The target was the phage portal protein from Bacillus: MIYIINNHSIVYDKNYLTEDELENAWVIESIPKPENKVGFIPILCIDKDDKKIWYEYEEKPLTVEEKMKHLESENVQLGQQVSGLEIQLLQRDKDVELLGKTVTDLEIEVLKFQTGGTK

The starting nanobody, numbered sequentially along its chain, was: QVQLVESGGGLVQPGGSLRLSCAASGFTVSTYDMAWFRQAPGKEREGVSWLYSDGGRTTYVDSVKDRFTISRHNANNTVYLQMNMLKPEDTAIYYCAAIDYEPYGNYWRIKPYWGQGTQVTVSS

All structures and binding outcomes here came from computed predictions of the interface, and none was checked by experiment.

The first mutant changed the binder's tryptophan 108 to phenylalanine and isoleucine 110 to proline, both in CDR3. Predicted affinity fell sharply, and no reliable binding pose emerged. In the parent sequence, these positions had made backbone hydrogen bonds with target Ile46 and Leu44, respectively. Proline lacks a backbone NH and could have broken that strand-like pairing, although the swaps were not tested separately.

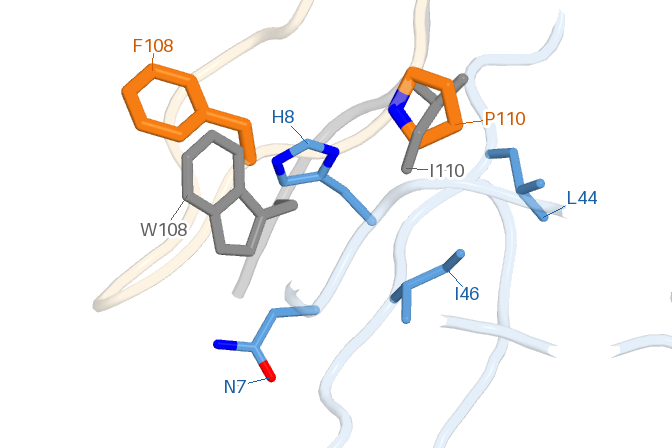
Tryptophan 108 to phenylalanine and isoleucine 110 to proline, overlaid on the parent pose, with old side chains gray, new ones orange, and target Asn7, His8, Leu44 and Ile46 blue. These views use one predicted model apiece and draw its polar contacts as dashes; the text follows the consensus of the predictions, so the two can differ.

Swapping threonine 58 to aspartate in CDR2 left predicted affinity about level. Either side chain only grazed target Tyr16, and although binder Lys65 stopped resting against that ring, no cost was evident. The parent sequence stayed.

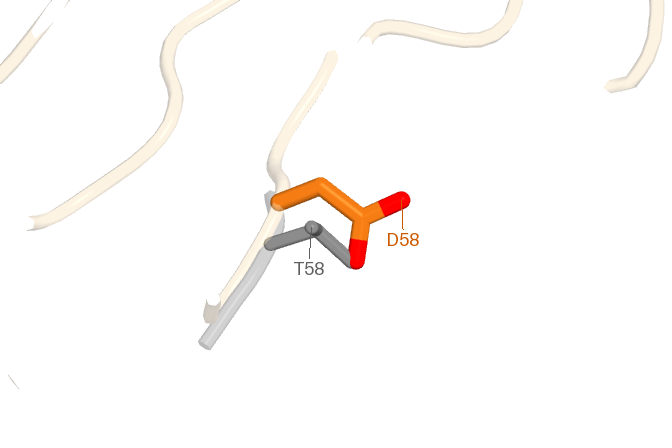
Threonine 58 to aspartate, with no target residue near enough to show.

With threonine 58 to arginine and isoleucine 110 to valine, predicted affinity again held steady, and neither swap was kept. Arg58 merely brushed target Tyr16. Val110 preserved the backbone bond to target Leu44 and the packing against Leu44 and Ile46, suggesting that a smaller branched hydrophobe could do the same job.

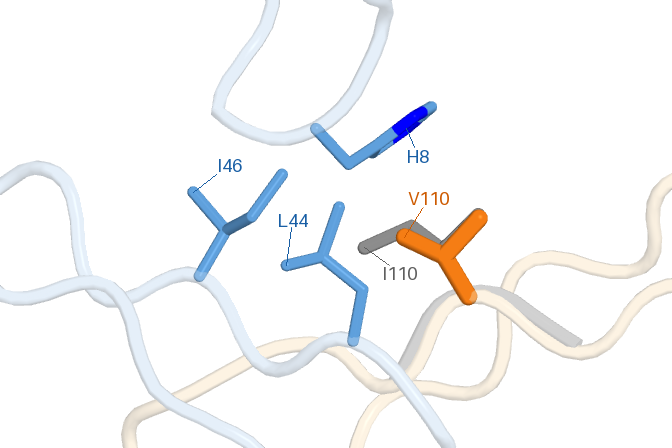
Isoleucine 110 to valine beside target His8, Leu44 and Ile46.

Next came glycine 55 to isoleucine in CDR2 and asparagine 106 to lysine in CDR3, and predicted affinity rose. Ile55 reached target Ile5, where glycine had made no lasting contact. Asn106 had only skimmed target Asp47, whereas Lys106 formed salt bridges with Asp47 and Asp50. Binder Tyr52 also gained packing against target Ile10. Either the hydrophobic contacts or the charge match could have been responsible, and this mutant became the parent sequence.

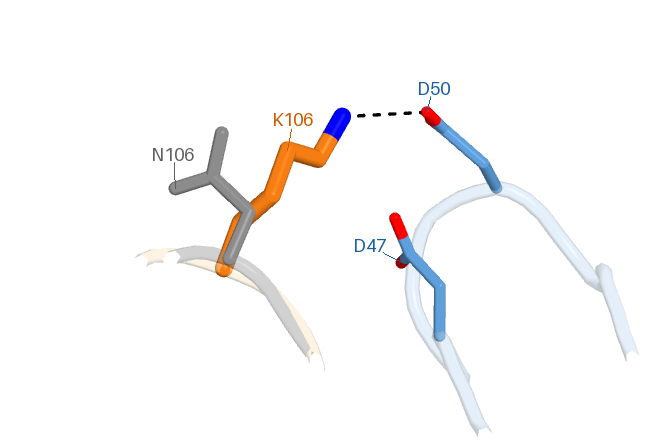
Asparagine 106 to lysine beside target Asp47 and Asp50.

Changing tyrosine 107 to arginine and tryptophan 108 to phenylalanine in CDR3 brought a steep fall in predicted affinity. Tyr107 had lain against target Cys45, Asp47, Trp54 and Glu56, with a hydrogen bond to Glu56. Arginine gained a salt bridge to Asp47 but lost Cys45 and Glu56. Phe108 retained tryptophan's contacts with target Asn7, His8 and Ile46, so position 107 looked the likelier cause. Both swaps were dropped.

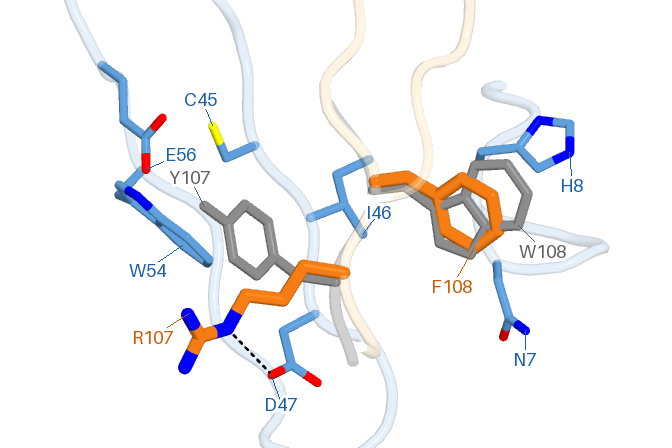
Tyrosine 107 to arginine and tryptophan 108 to phenylalanine among target Asn7, His8, Cys45, Ile46, Asp47, Trp54 and Glu56.

Another mutant reverted isoleucine 55 to glycine and lysine 106 to asparagine, and added proline 112 to isoleucine in CDR3. Predicted affinity fell. The contact with target Ile5 and the bridges to Asp47 and Asp50 disappeared, while neither residue at 112 engaged the target consistently. That supported the value of the earlier pair, which stayed in the parent sequence.

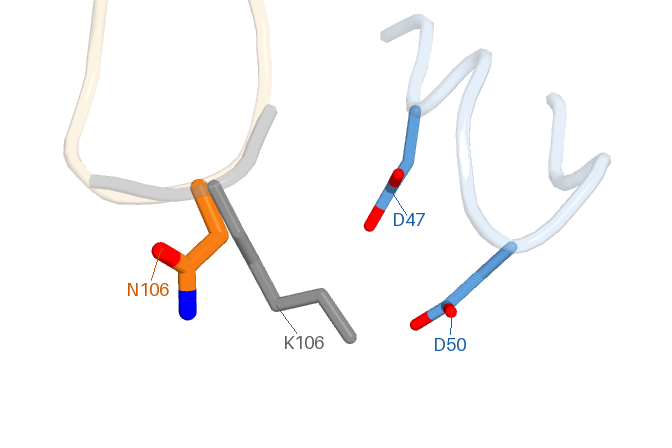
Lysine 106 to asparagine near target Asp47 and Asp50.

When aspartate 33 to glutamate in CDR1, tryptophan 50 to tyrosine in CDR2 and lysine 111 to leucine in CDR3 were combined, predicted affinity fell. Position 33 lost its faint contact with target Ser9, while Tyr50 still met target Tyr12. Leu111 stayed against target Ile43 but could not replace lysine's salt bridge to Glu58. No single swap could be blamed, and none was retained.

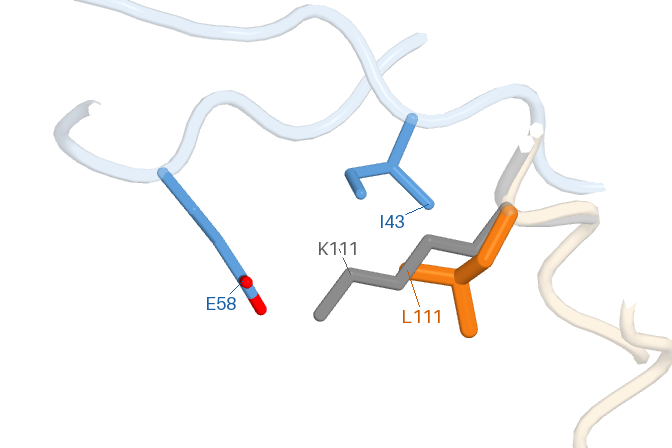
Lysine 111 to leucine beside target Ile43 and Glu58.

A CDR3 mutant carried aspartate 100 to isoleucine, proline 103 to tyrosine and lysine 111 to tyrosine. Its predicted affinity rose, making it the new parent sequence. Tyr111 kept the contact with target Ile43 and gave up the Glu58 bridge, so that bridge appeared dispensable. Positions 100 and 103 had no stable target contact before or after. Binder Asp33 gained a hydrogen bond to target Ser9, while binder Ile110 lost its packing against target Ile46. These mixed changes did not clearly explain the gain.

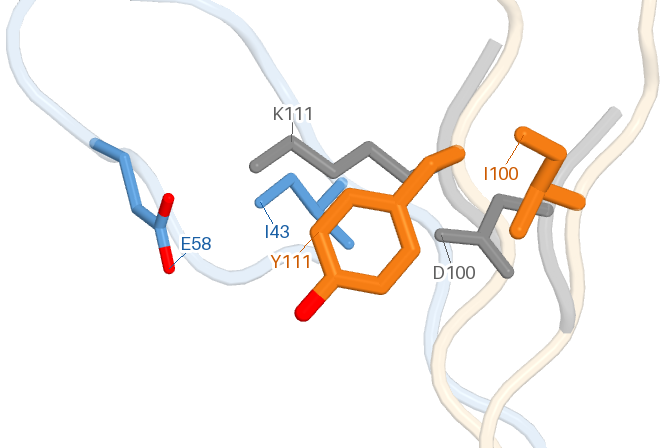
Lysine 111 to tyrosine and aspartate 100 to isoleucine, with target Ile43 and Glu58.

The single swap of tyrosine 107 to aspartate made predicted affinity fall drastically, and it was discarded. The mutant could not be placed on the target with confidence. Aspartate removed the ring that had covered target Cys45 and Trp54 and would have put a negative charge near Asp47 and Glu56, so lost packing and repulsion probably acted together.

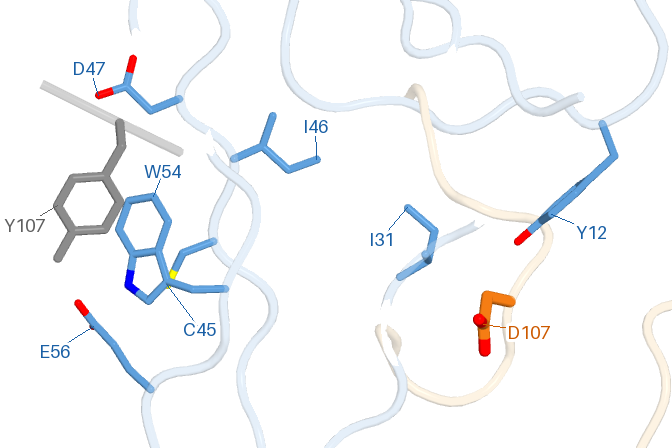
Tyrosine 107 to aspartate, overlaid on the parent pose near target Cys45, Asp47, Trp54 and Glu56.

Changing arginine 57 to isoleucine in CDR2 hardly moved predicted affinity. Isoleucine still leaned on target Tyr16 but lost the hydrogen bond to its backbone and the salt bridge to Glu21. Gains nearby, including binder Asp54 meeting target Asn6 and His8, may have compensated. The parent sequence kept arginine.

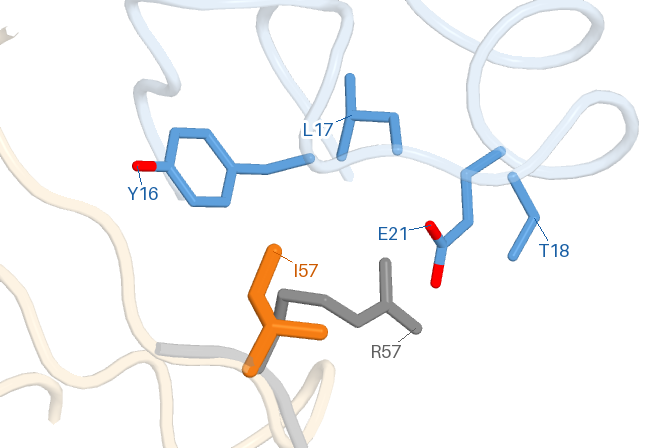
Arginine 57 to isoleucine beside target Tyr16, Leu17, Thr18 and Glu21.

After serine 53 to alanine, also in CDR2, predicted affinity was essentially unchanged. Neither residue held a contact with the target. Binder Ile110 and Pro112 picked up packing against target Ile46 and Ile41, respectively, without apparent benefit, and the swap was left out.

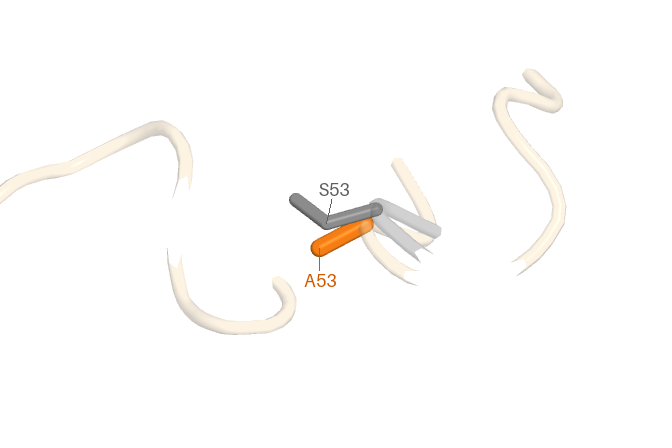
Serine 53 to alanine, with no target residue within drawing range.

Isoleucine 99 to phenylalanine in CDR3 produced a rise in predicted affinity and joined the parent sequence. Neither side chain touched the target consistently, so direct contact did not explain it. Elsewhere, binder Asp54 gained a hydrogen bond to target Asn6 and packing against His8, and binder Ile110 regained target Ile46. The larger ring may have helped position the binding loops.

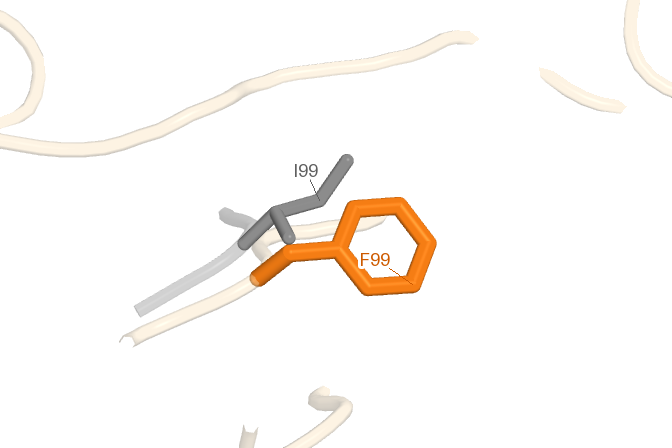
Isoleucine 99 to phenylalanine, with no target residue close enough to appear.

The next mutant combined tryptophan 50 to histidine and threonine 59 to valine in CDR2 with arginine 109 to valine in CDR3. Predicted affinity fell a long way, and the swaps were rejected. The binder shifted, with positions 50 and 59 losing hold of target Tyr12 and Tyr16. Arg109 had lain across target Ile43 and paired with Glu56 and Glu58, but valine only grazed Leu44. Both loops lost contacts, so their shares of the damage were unclear.

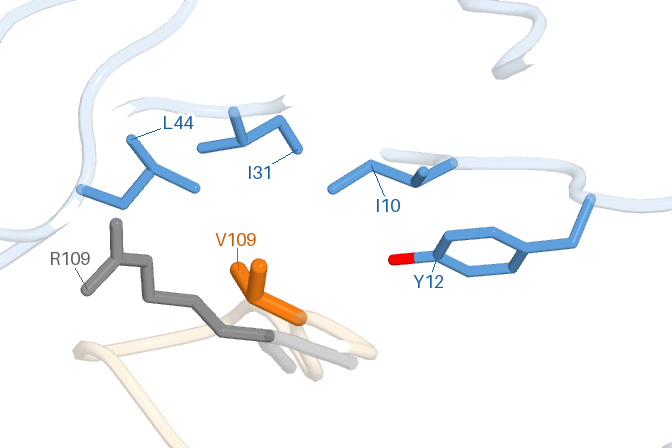
Arginine 109 to valine, with the old binder overlaid on the new pose near target Ile10, Tyr12, Ile31 and Leu44.

Tyrosine 101 to phenylalanine and tyrosine 107 to phenylalanine, both in CDR3, left predicted affinity about where it was. Phe101 still met target His8. Phe107 kept target Cys45, Asp47 and Trp54 while losing Glu56, hydrogen bond included. The ring at 107 therefore seemed to matter more than its hydroxyl. The parent sequence retained both tyrosines.

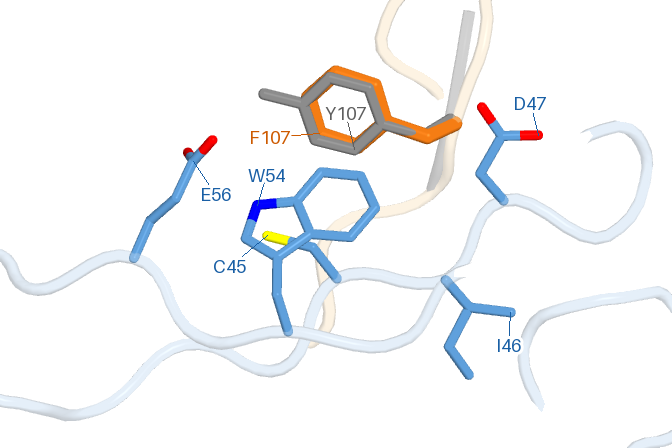
Tyrosine 107 to phenylalanine among target Cys45, Ile46, Asp47, Trp54 and Glu56.

For tyrosine 101 to lysine, tyrosine 107 to phenylalanine and tyrosine 111 to arginine together, predicted affinity fell, and the mutant was set aside. Lys101 had added hydrogen bonds to target His8 and Ser9, and Arg111 had restored a bridge to target Glu58. Since Phe107 had just been tolerated, suspicion rested on the new cations. Their polar contacts may not have repaid the loss of aromatic surface and the cost of shedding water.

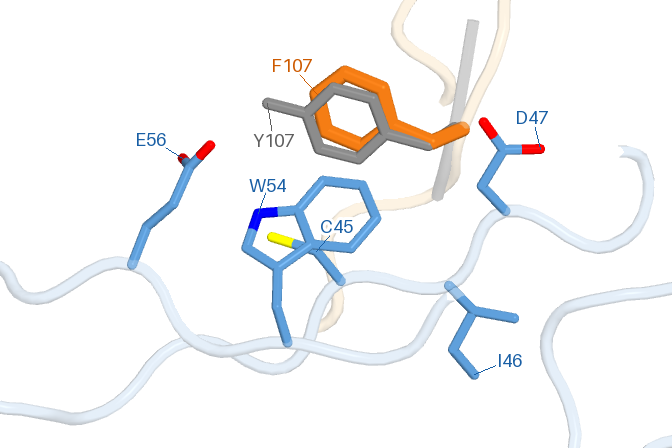
Tyrosine 107 to phenylalanine in this mutant, with target Cys45, Asp47, Trp54 and Glu56.

Swapping tryptophan 50 to glutamate and tyrosine 107 to leucine caused a large fall in predicted affinity, and neither was kept. Glu50 only skimmed target Ile10 and Tyr12. Leu107 held target Asp47 and Trp54 but missed Cys45 and Glu56, and binder Lys106 lost its bridges to target Asp47 and Asp50. Removing either ring could have driven the loss.

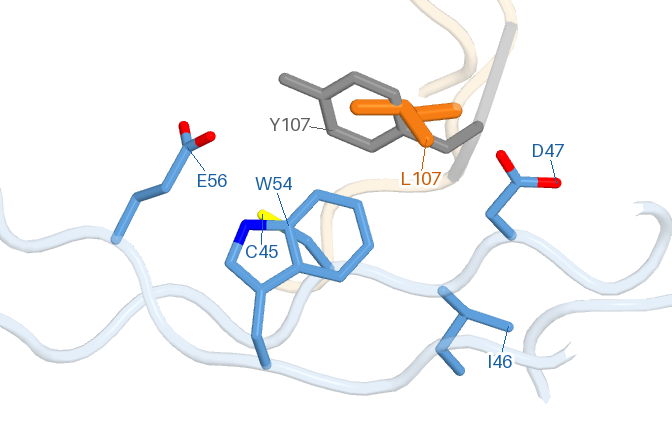
Tyrosine 107 to leucine among target Cys45, Ile46, Asp47, Trp54 and Glu56.

The best design overall carried Ile55, Phe99, Ile100, Tyr103, Lys106 and Tyr111. Its interface was modelled with confidence, and its predicted affinity was far above that of the starting nanobody.

Its sequence was: QVQLVESGGGLVQPGGSLRLSCAASGFTVSTYDMAWFRQAPGKEREGVSWLYSDIGRTTYVDSVKDRFTISRHNANNTVYLQMNMLKPEDTAIYYCAAFIYEYYGKYWRIYPYWGQGTQVTVSS

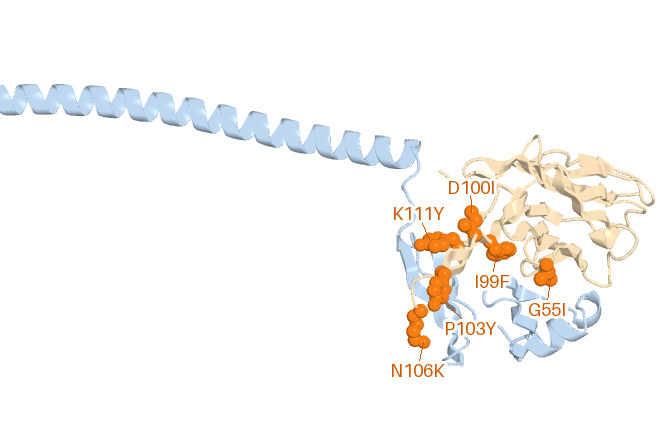
The whole final complex, with the target pale blue, the binder pale orange, and side chains that differ from the start as orange spheres.

Against this target, the predictions favored a CDR3 whose backbone at 108 and 110 paired with target Ile46 and Leu44, with isoleucine or valine at 110. They favored an aromatic ring at binder 107, either tyrosine or phenylalanine, over target Cys45 and Trp54. Positive charge fitted at binder 106, facing target Asp47 and Asp50, and at 109, facing Glu56 and Glu58, though neither position was varied alone. Tyrosine served at 111 without a salt bridge.

In CDR2, the favored designs kept Trp50 against target Tyr12 and Tyr52 bonded to the backbone of target Ile10, while binder positions 53, 57 and 58 tolerated the swaps tried. Binder Phe99 gave the only gain traced to a single swap, apparently an indirect one.

The clearest thing to avoid was aspartate at 107. The predictions also disfavored mutants with arginine or leucine at 107, proline at 110, phenylalanine at 108, valine at 109, cations at both 101 and 111, or any tested replacement of Trp50, though each of those came with other swaps.